Substitutions in a nanobody against a putative quinol monooxygenase

The target was a putative quinol monooxygenase from Microbacteriaceae, possibly a single domain of it: MNDDPVAAGQAPVDLIARIRAGRGHEESVAGLLAEYGQHVSRSPGTLRFEVYRDADDSSRFVVLERYADQAAFEHHLADPANAEFNGAIAGMVTGASELQFLRS

The starting nanobody, numbered sequentially along the chain, was: QVQLVESGGGLVQAGGSLRLSCAASGFSARLYIMAWYRQAPGKEREWVAAIGNGSGETRYADSVKGRFTISRDNAKNTVYLQMNSLKPEDTAVYYCNVWVSPNKDLAILYWGQGTQVTVSA

Predicted starting complex, target first:
């Protein structure tokens, strides 16, 4: 995936999502994220949704995500399931959730 | 830094209407999706409605379809929630949130402080 993104709407979108569970909420966030990930992975436009926990800090979650193109990513972000997930964890997390977009 | 300020909450009788506002400020970046949520005591924060950045596409939770309308004024960076035919079960603190891209490599989710809506029987 080193091709010129001049046709950005057709290039895959790679990103890292970072979420930090508040104290005592680590397992609840893990469960909600796993269930949400199953939903996201069923979409044909989702090429990768892999949930990890930081090896040294179990409150920190990292999700490696890849979508077929910009439209697939925008549909993911606008999916009611995304909004429902963010609402469900809102009282369980600290700091802002972040998406870091990646380039090769 | 980004700030979201909700307003327009209050006490209203069932069947009444309220209009909530959420003003976004403190940013120099593109806003993505703006959304409204609500949280009743002892419950999880639930999504209510969302509006997209470009086309203004709107989406609603089933519990509010036909009664609530989300809209935005891009010139004011403000999103609104018109709530009609209010029911006691709509009683909650209402929050807005927004995904903000300060640069092309990042998006950050920000929440407002909330505004109370109380619907009396």
């Amino acid at each position: 995936m080193n091709d010129d993104p001049v046709a950005a709407g057709q290039a895959p979108v790679d990103l890292i999502a970072r979420i930090r569970a508040g104290r005592g909420h680590e397992e609840s966030v893990a469960g909600l994220l796993a269930e949400y990930g199953q939903h996201v992975s069923r979409s044909p436009g989702t090429l990768r949704f892999e949930v990890y926990r930081d090896a040294d800090d179990s409150s920190r979650f990292v999700v490696l995500e890849r979508y077929a193109d910009q439209a697939a990513f925008e549909h993911h972000l606008a999916d009611p399931a995304n909004a429902e997930f963010n609402g469900a964890i809102a009282g369980m997390v600290t700091g802002a959730s972040e998406l870091q977009f990646l380039r090769s | 830094q980004v700030q979201l300020v909700e307003s327009g909450g209050g006490l209203v009788q069932a069947g009444g209407s309220l209009r909530l506002s959420c003003a976004a400020s403190g940013f120099s970046a593109r806003l993505y999706i703006m959304a409204w949520y609500r949280q009743a005591p002892g419950k999880e924060r639930e999504w209510v409605a969302a509006i997209g950045n470009g086309s203004g596409e709107t989406r609603y939770a089933d519990s509010v379809k036909g009664r609530f309308t989300i809209s935005r004024d891009n010139a004011k960076n403000t999103v609104y929630l018109q709530m009609n035919s209010l029911k006691p079960e709509d009683t909650a603190v209402y929050y807005c949130n927004v995904w903000v891209s300060p640069n092309k490599d990042l998006a950050i989710l920000y929440w407002g402080q909330g505004t109370q809506v109380t619907v009396s029987a």

All structures and binding changes described here are computational predictions, not experimental observations.

The first round, Y32R/G52L, scored above the starting nanobody and became the working design. In the binder's CDR1, Tyr32 had rested against Leu77 on a target helix, whereas Arg32 only grazed the target's Gln70, Phe73 and Phe101. In CDR2, Gly52 had made no lasting contact, and the leucine that replaced it reached the target's Ala78. A leucine can cover an alanine methyl group in a way that glycine cannot, and arginine is more flexible and polar than tyrosine. Since the substitutions arrived together, the gain could not be assigned to either one.

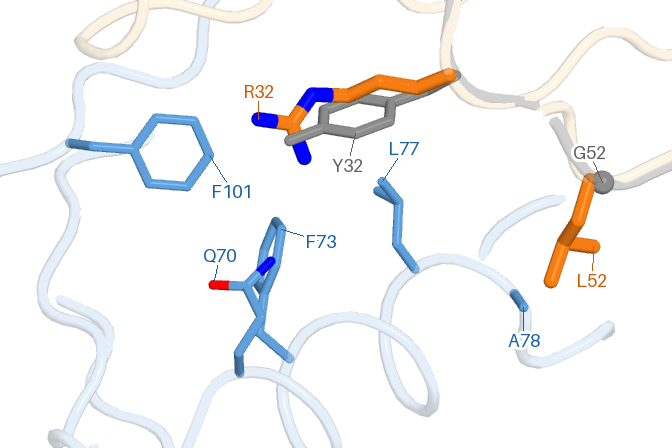
Y32R/G52L near the target's Gln70, Phe73, Leu77, Ala78 and Phe101, with old side chains in gray, new ones in orange and target residues in blue. Only one of the repeated predictions is pictured each time, with dashes for its possible hydrogen bonds; only those that persist from model to model count as bonds in the text.

Round two, L52M/I108P, scored far below the working design. The binder's Leu52 had been touching the target's Ala78, and Ile108 in CDR3 had brushed the target's Ala96, Ser97 and Glu98. The variant could not be placed reliably on the target, so there were no new contacts to compare. Proline is a plausible suspect, because position 108 lies between binder residues 107 and 109, whose backbones hydrogen-bonded to the target's Leu99 and Ser97. It restricts the backbone and lacks an amide hydrogen, which often disrupts strand-like pairing, although the methionine could not be cleared.

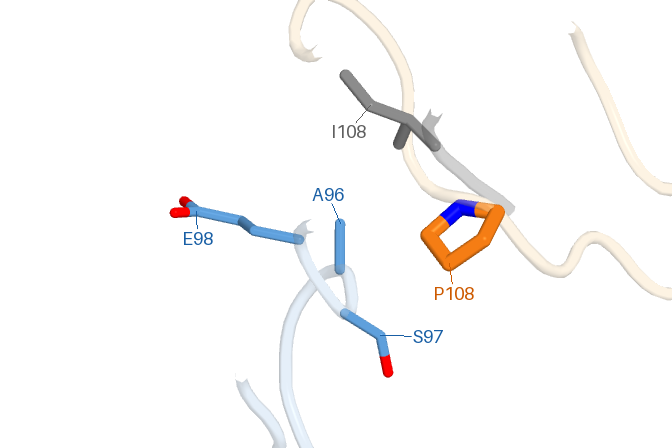
I108P with the target's Ala96, Ser97 and Glu98.

In round three, W99I scored far below the working design. The binder's Trp99, in CDR3, had spanned the target's helical Leu77 and its strand residue Leu99. Isoleucine kept only a glancing contact with Leu77. Elsewhere, the binder's Ile33, Trp47 and Leu109 lost their contacts with the target's Ala78, Pro80 and Asn86, respectively. Isoleucine is hydrophobic too, so the likely problem was size and shape: the broad indole ring covered a gap that a short, branched side chain could not.

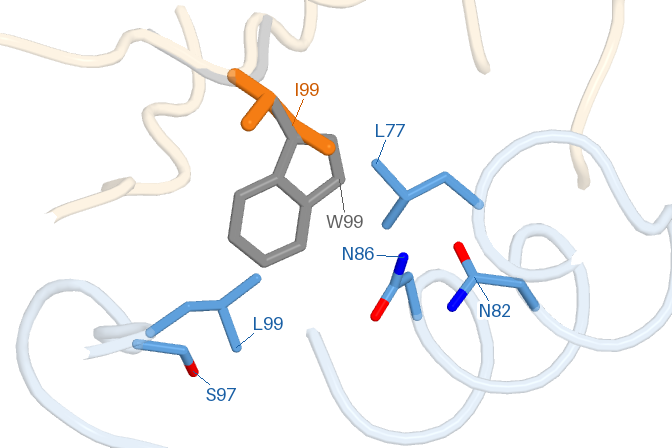
W99I among the target's Leu77, Asn82, Asn86, Ser97 and Leu99.

L109Y, in round four, scored far below the working design. The binder's Leu109, late in CDR3, had set its side chain against the target's helical Asn86 while its backbone hydrogen-bonded to that of the target's Ser97. Tyrosine preserved the hydrogen bond but gave up the Asn86 contact, and the binder's Ile33 came away from the target's Ala78. This suggested that the site needed a close side-chain fit, which leucine supplied and a long, rigid ring did not.

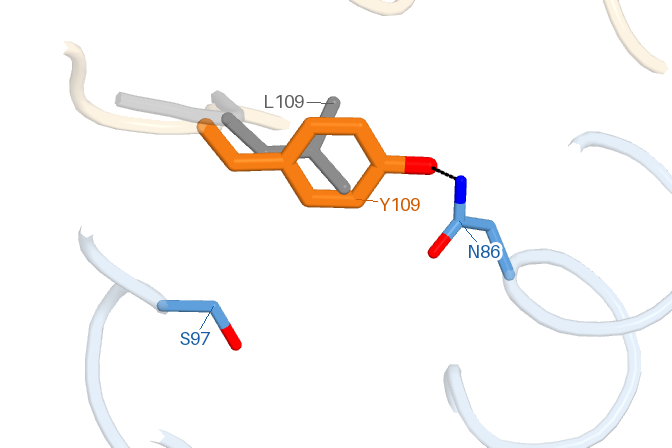
L109Y beside the target's Asn86 and Ser97.

Round five brought D105S/I108T, which scored below the working design. Asp105 in CDR3 had formed a backbone hydrogen bond with the target's Phe101 and a salt bridge with the target's Arg103. Serine kept only the backbone bond, and the binder's Lys104 no longer sat near the similarly positive Arg103. Thr108 settled against the target's Ala96, where isoleucine had made only light contacts. Farther off, the binder's Ile33 lost the target's Ala78 and its Trp99 lost the target's Leu77. Either the missing charge or the smaller, more polar residue at 108 might have been responsible, and this round alone could not separate them.

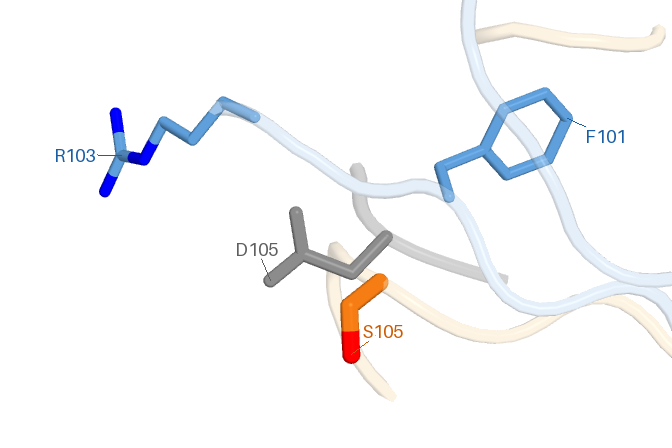
D105S with the target's Phe101 and Arg103.

Round six, W99Y/D105V, scored far below the working design. The binder's Tyr99 still met the target's Leu99 but did not reach Leu77. Val105 retained the backbone bond to the target's Phe101, with no charge to pair with Arg103. The binder's Lys104 shifted from the target's Arg103 to its Asp3, while the binder's Glu44 and Leu109 lost the target's Ala88 and Asn86. Both replacements for Trp99 had now accompanied a large drop, consistent with a need for the full indole ring, though valine may have contributed here.

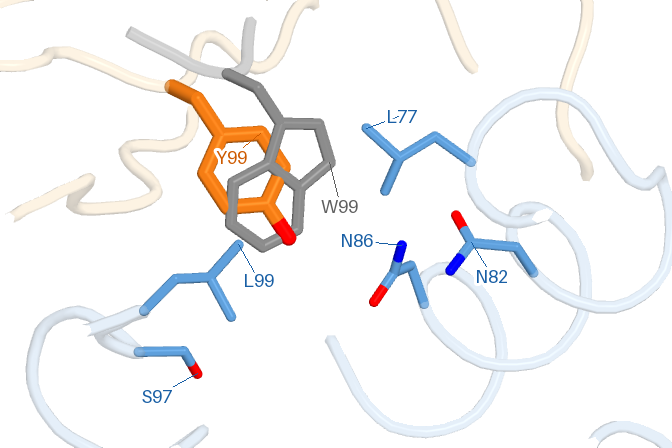
W99Y among the target's Leu77, Asn82, Asn86, Ser97 and Leu99.

In the seventh round, I33V scored below the working design. The binder's Ile33, in CDR1, had lain against the target's Leu77 and Ala78. Valine, one carbon smaller, reached only Leu77, and the framework residue Glu44 lost its contact with the target's Ala88. The extra carbon probably helped fill the space against this nonpolar part of the helix, although the contacts did not establish that touching Ala78 was itself what mattered.

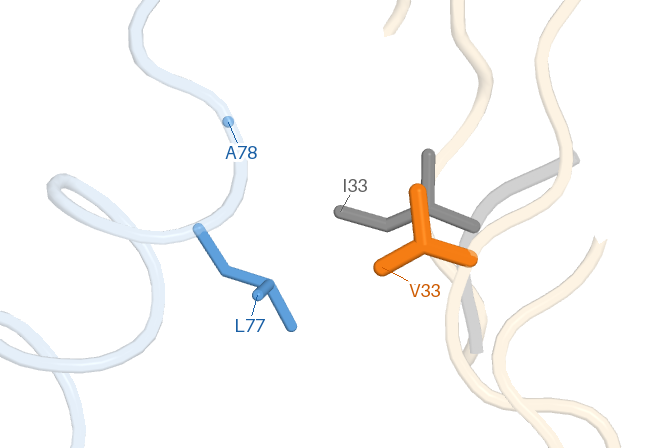
I33V next to the target's Leu77 and Ala78.

A107M, in round eight, scored above the working design and took its place. The binder's Ala107, in CDR3, had touched only the target's Leu99, with which it also shared a backbone hydrogen bond. Methionine kept both interactions and extended to the target's Phe73, Leu77 and Phe101. These residues form a hydrophobic patch between helix and strand, and a long, flexible, nonpolar side chain probably filled room that alanine had left empty. The binder's Ile33 lost the target's Ala78, so that contact was evidently not required for a gain.

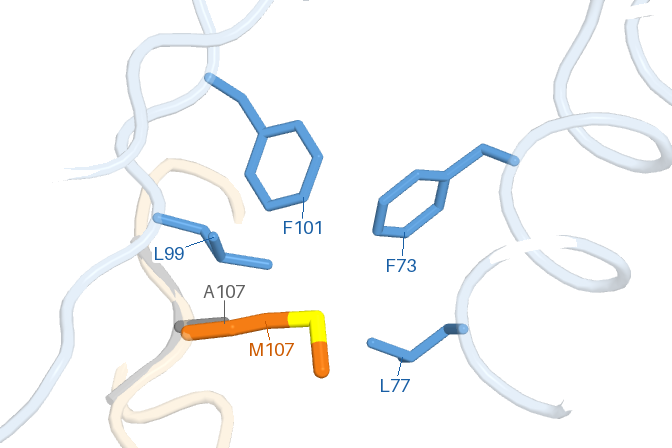
A107M among the target's Phe73, Leu77, Leu99 and Phe101.

Round nine tested D105S alone, and it scored about level with the working design, which kept Asp105. As before, serine maintained the backbone bond to the target's Phe101 and gave up the salt bridge to Arg103, while the binder's Lys104 ceased to sit near that arginine. Losing an attraction and a repulsion together may have evened out, or the salt bridge may simply have been worth little. In hindsight, I108T became the likelier cause of the drop in round five, with the caveat that Met107 had been absent then.

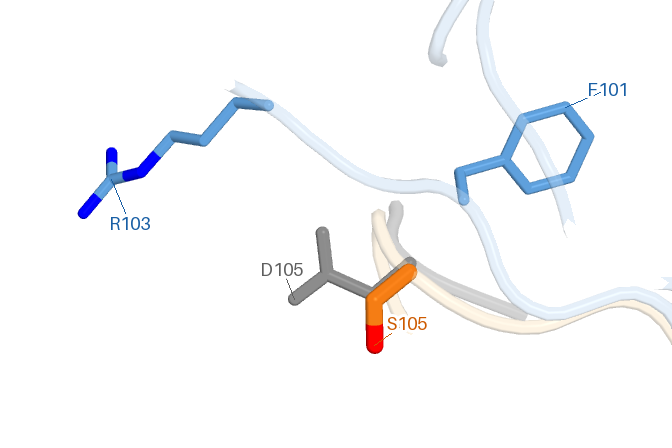
D105S beside the target's Phe101 and Arg103.

The tenth round, R32K/L109S, scored below the working design. The binder's Arg32 had been skimming the target's Gln70 and Glu74, and lysine held no persistent contact. Ser109 kept the backbone bond to the target's Ser97 but left Asn86, which the framework residue Tyr37 now touched. A large aromatic and a small polar residue at 109 had thus both lost Asn86 in designs that fell back. That supported a preference for leucine's shape, although the lysine could have shared the blame.

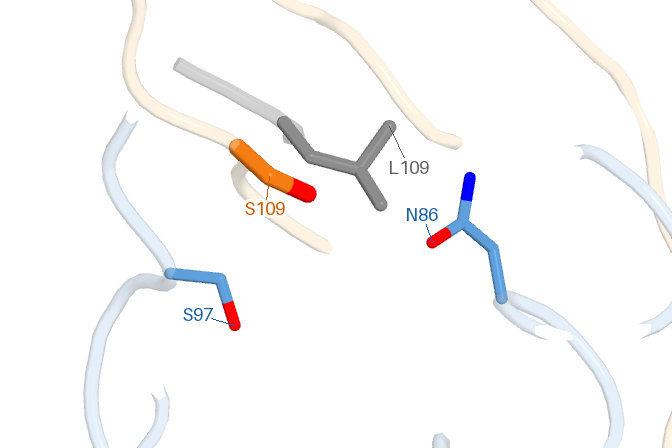
L109S with the target's Asn86 and Ser97.

D105H, in round eleven, scored on a par with the working design and was not adopted. The binder's His105 preserved the backbone bond to the target's Phe101 without the salt bridge to Arg103. This time no offsetting change appeared at the binder's Lys104, which strengthened the inference that the salt bridge added little. Ion pairs at a protein surface often contribute only modestly because water competes for both charges.

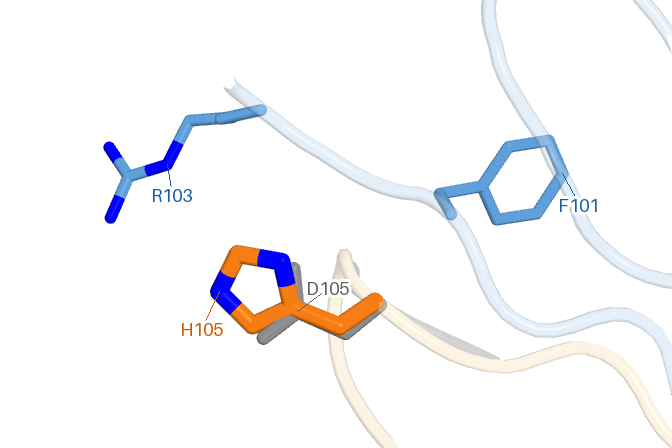
D105H near the target's Phe101 and Arg103.

In round twelve, S101R scored about the same as the working design, so serine stayed. The binder's Ser101, in CDR3, had no regular partner on the target, while arginine lay against the target's Phe101. The binder also gained contacts from Arg30 to the target's Asp3 and from Ile33 to its Ala78, plus a salt bridge from Arg32 to its Glu74. Arginine can sit well against an aromatic ring, but these additions brought no predicted benefit, and the contacts did not reveal why.

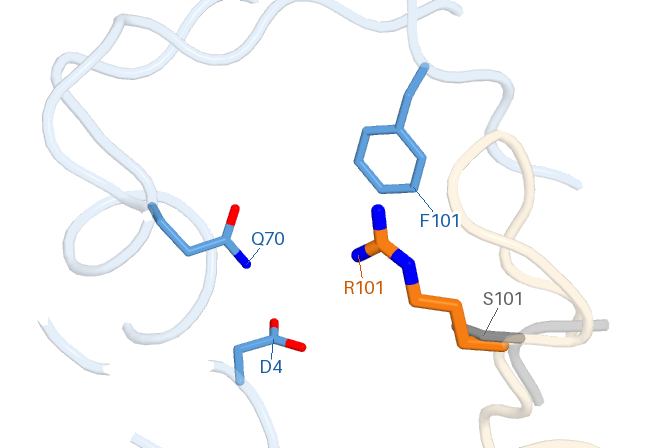
S101R with the target's Asp4, Gln70 and Phe101.

Round thirteen, G54S, scored level with the working design and was set aside. Neither glycine nor serine at this CDR2 position engaged the target consistently. The loop apparently had room for a small polar side chain, but offered it no partner across the interface.

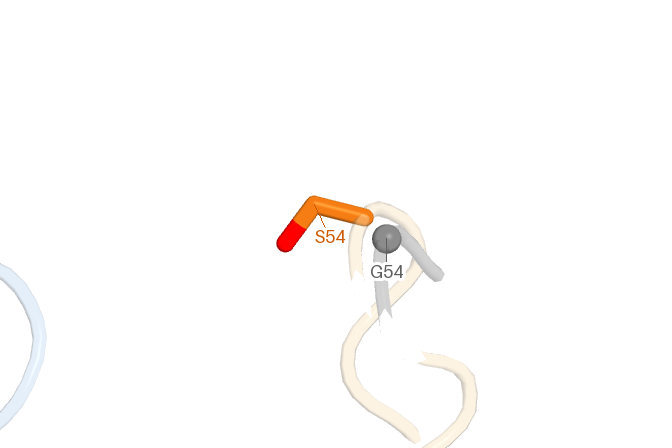
G54S, with no target residue near enough to be drawn.

S101R/D105S, in round fourteen, scored much like the working design and was not kept. The binder's Arg101 touched the target's Pro5 and Phe101, and Ser105 again held the backbone bond to Phe101 without the salt bridge. The binder's Arg32 paired with the target's Glu74, and its Lys104 was no longer close to the target's Arg103. Each substitution had been neutral alone, and combining them uncovered no cooperative effect.

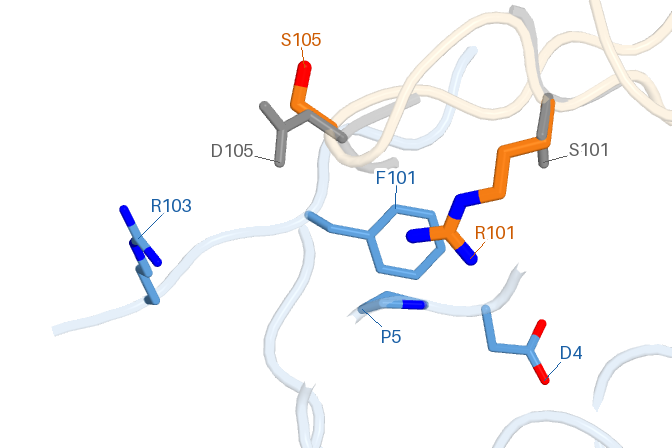
S101R/D105S near the target's Asp4, Pro5, Phe101 and Arg103.

In round fifteen, N103T scored about even with the working design, which remained unchanged. The binder's Asn103, in CDR3, had no stable contact with the target, and neither did threonine, so one small polar residue seemed as good as another. The salt bridge from the binder's Arg32 to the target's Glu74 appeared here too, again without a gain.

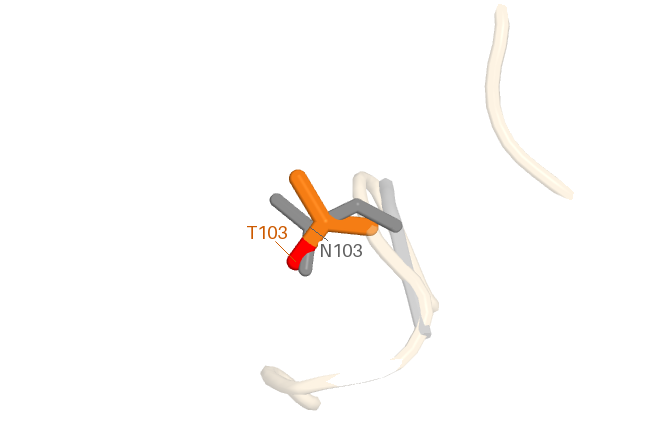
N103T, with no target residue within drawing range.

A29P, in round sixteen, scored neither above nor below the working design to any clear degree and was left out. This CDR1 position stayed clear of the target with either residue. Proline was presumably tolerated because the local backbone could accommodate it and had no hydrogen bond to the target to maintain.

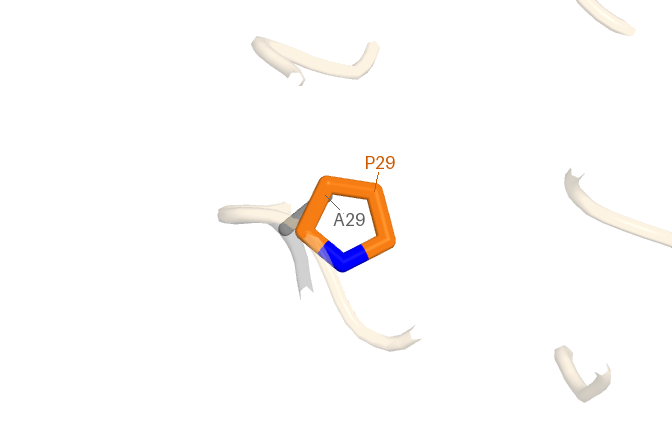
A29P, with no target residue close enough to show.

Round seventeen, L52D, scored roughly level with the working design, so leucine was retained. The binder's Asp52 gave up leucine's contact with the target's Ala78 and found no replacement, while Arg32 again formed its salt bridge with the target's Glu74. Tolerance of so different a residue suggested that the leucine contact was dispensable, unless the salt bridge compensated. It also hinted that Y32R had mattered in round one and that proline had done the damage in round two, though neither was tested alone.

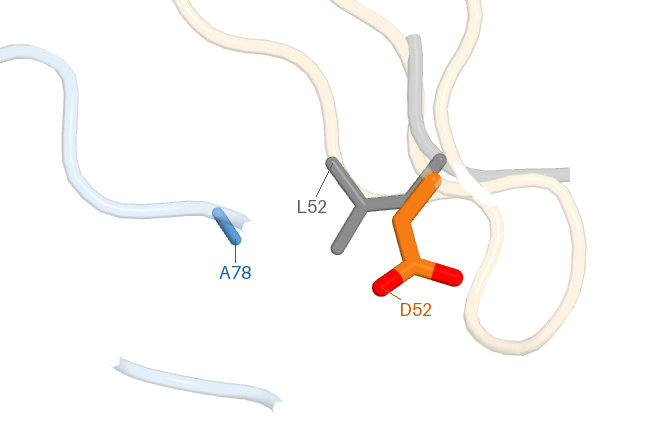
L52D beside the target's Ala78.

The best design overall was the one from round eight, carrying Y32R/G52L/A107M. It scored far above the starting nanobody, and its interface was predicted with confidence. Its sequence was: QVQLVESGGGLVQAGGSLRLSCAASGFSARLRIMAWYRQAPGKEREWVAAILNGSGETRYADSVKGRFTISRDNAKNTVYLQMNSLKPEDTAVYYCNVWVSPNKDLMILYWGQGTQVTVSA

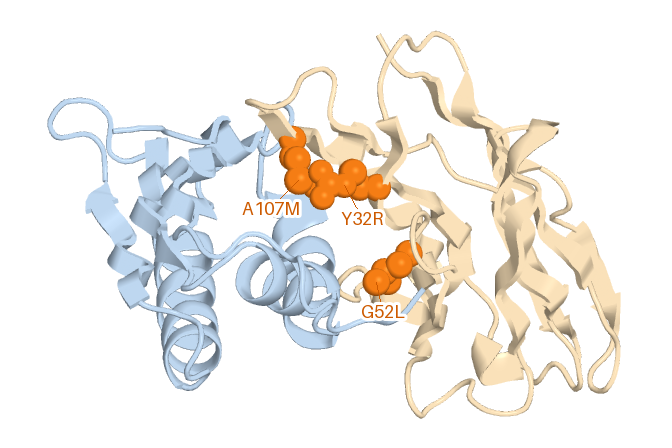
The whole final complex, with the target in pale blue, the binder in pale orange and the side chains that differ from the start as orange spheres.

For this target, the predictions favored a binder that filled the hydrophobic patch of Phe73, Leu77, Leu99 and Phe101. On the binder, that meant a long, flexible nonpolar residue such as methionine at 107, a broad tryptophan at 99 and isoleucine over valine at 33. Leucine was preferred at 109, against the target's Asn86, and the backbones of binder residues 105, 107 and 109 paired with the target's Phe101, Leu99 and Ser97. The framework residues Tyr37, Glu44, Arg45, Trp47 and Trp111 covered the target's helical surface from Pro80 to Ala90, but were never varied.

The predictions argued against shrinking the binder's residues 99 or 33, placing tyrosine at 109 and, less certainly, putting serine at 109 or proline or threonine at 108. Arg32 and Leu52 helped as a pair, yet position 52 also accepted aspartate, and the single substitutions at 29, 54, 101, 103 and 105 made little difference. Salt bridges to the target's Glu74 and Arg103 came and went with little apparent effect, so the modelled preference was for close nonpolar fit around an intact backbone pairing.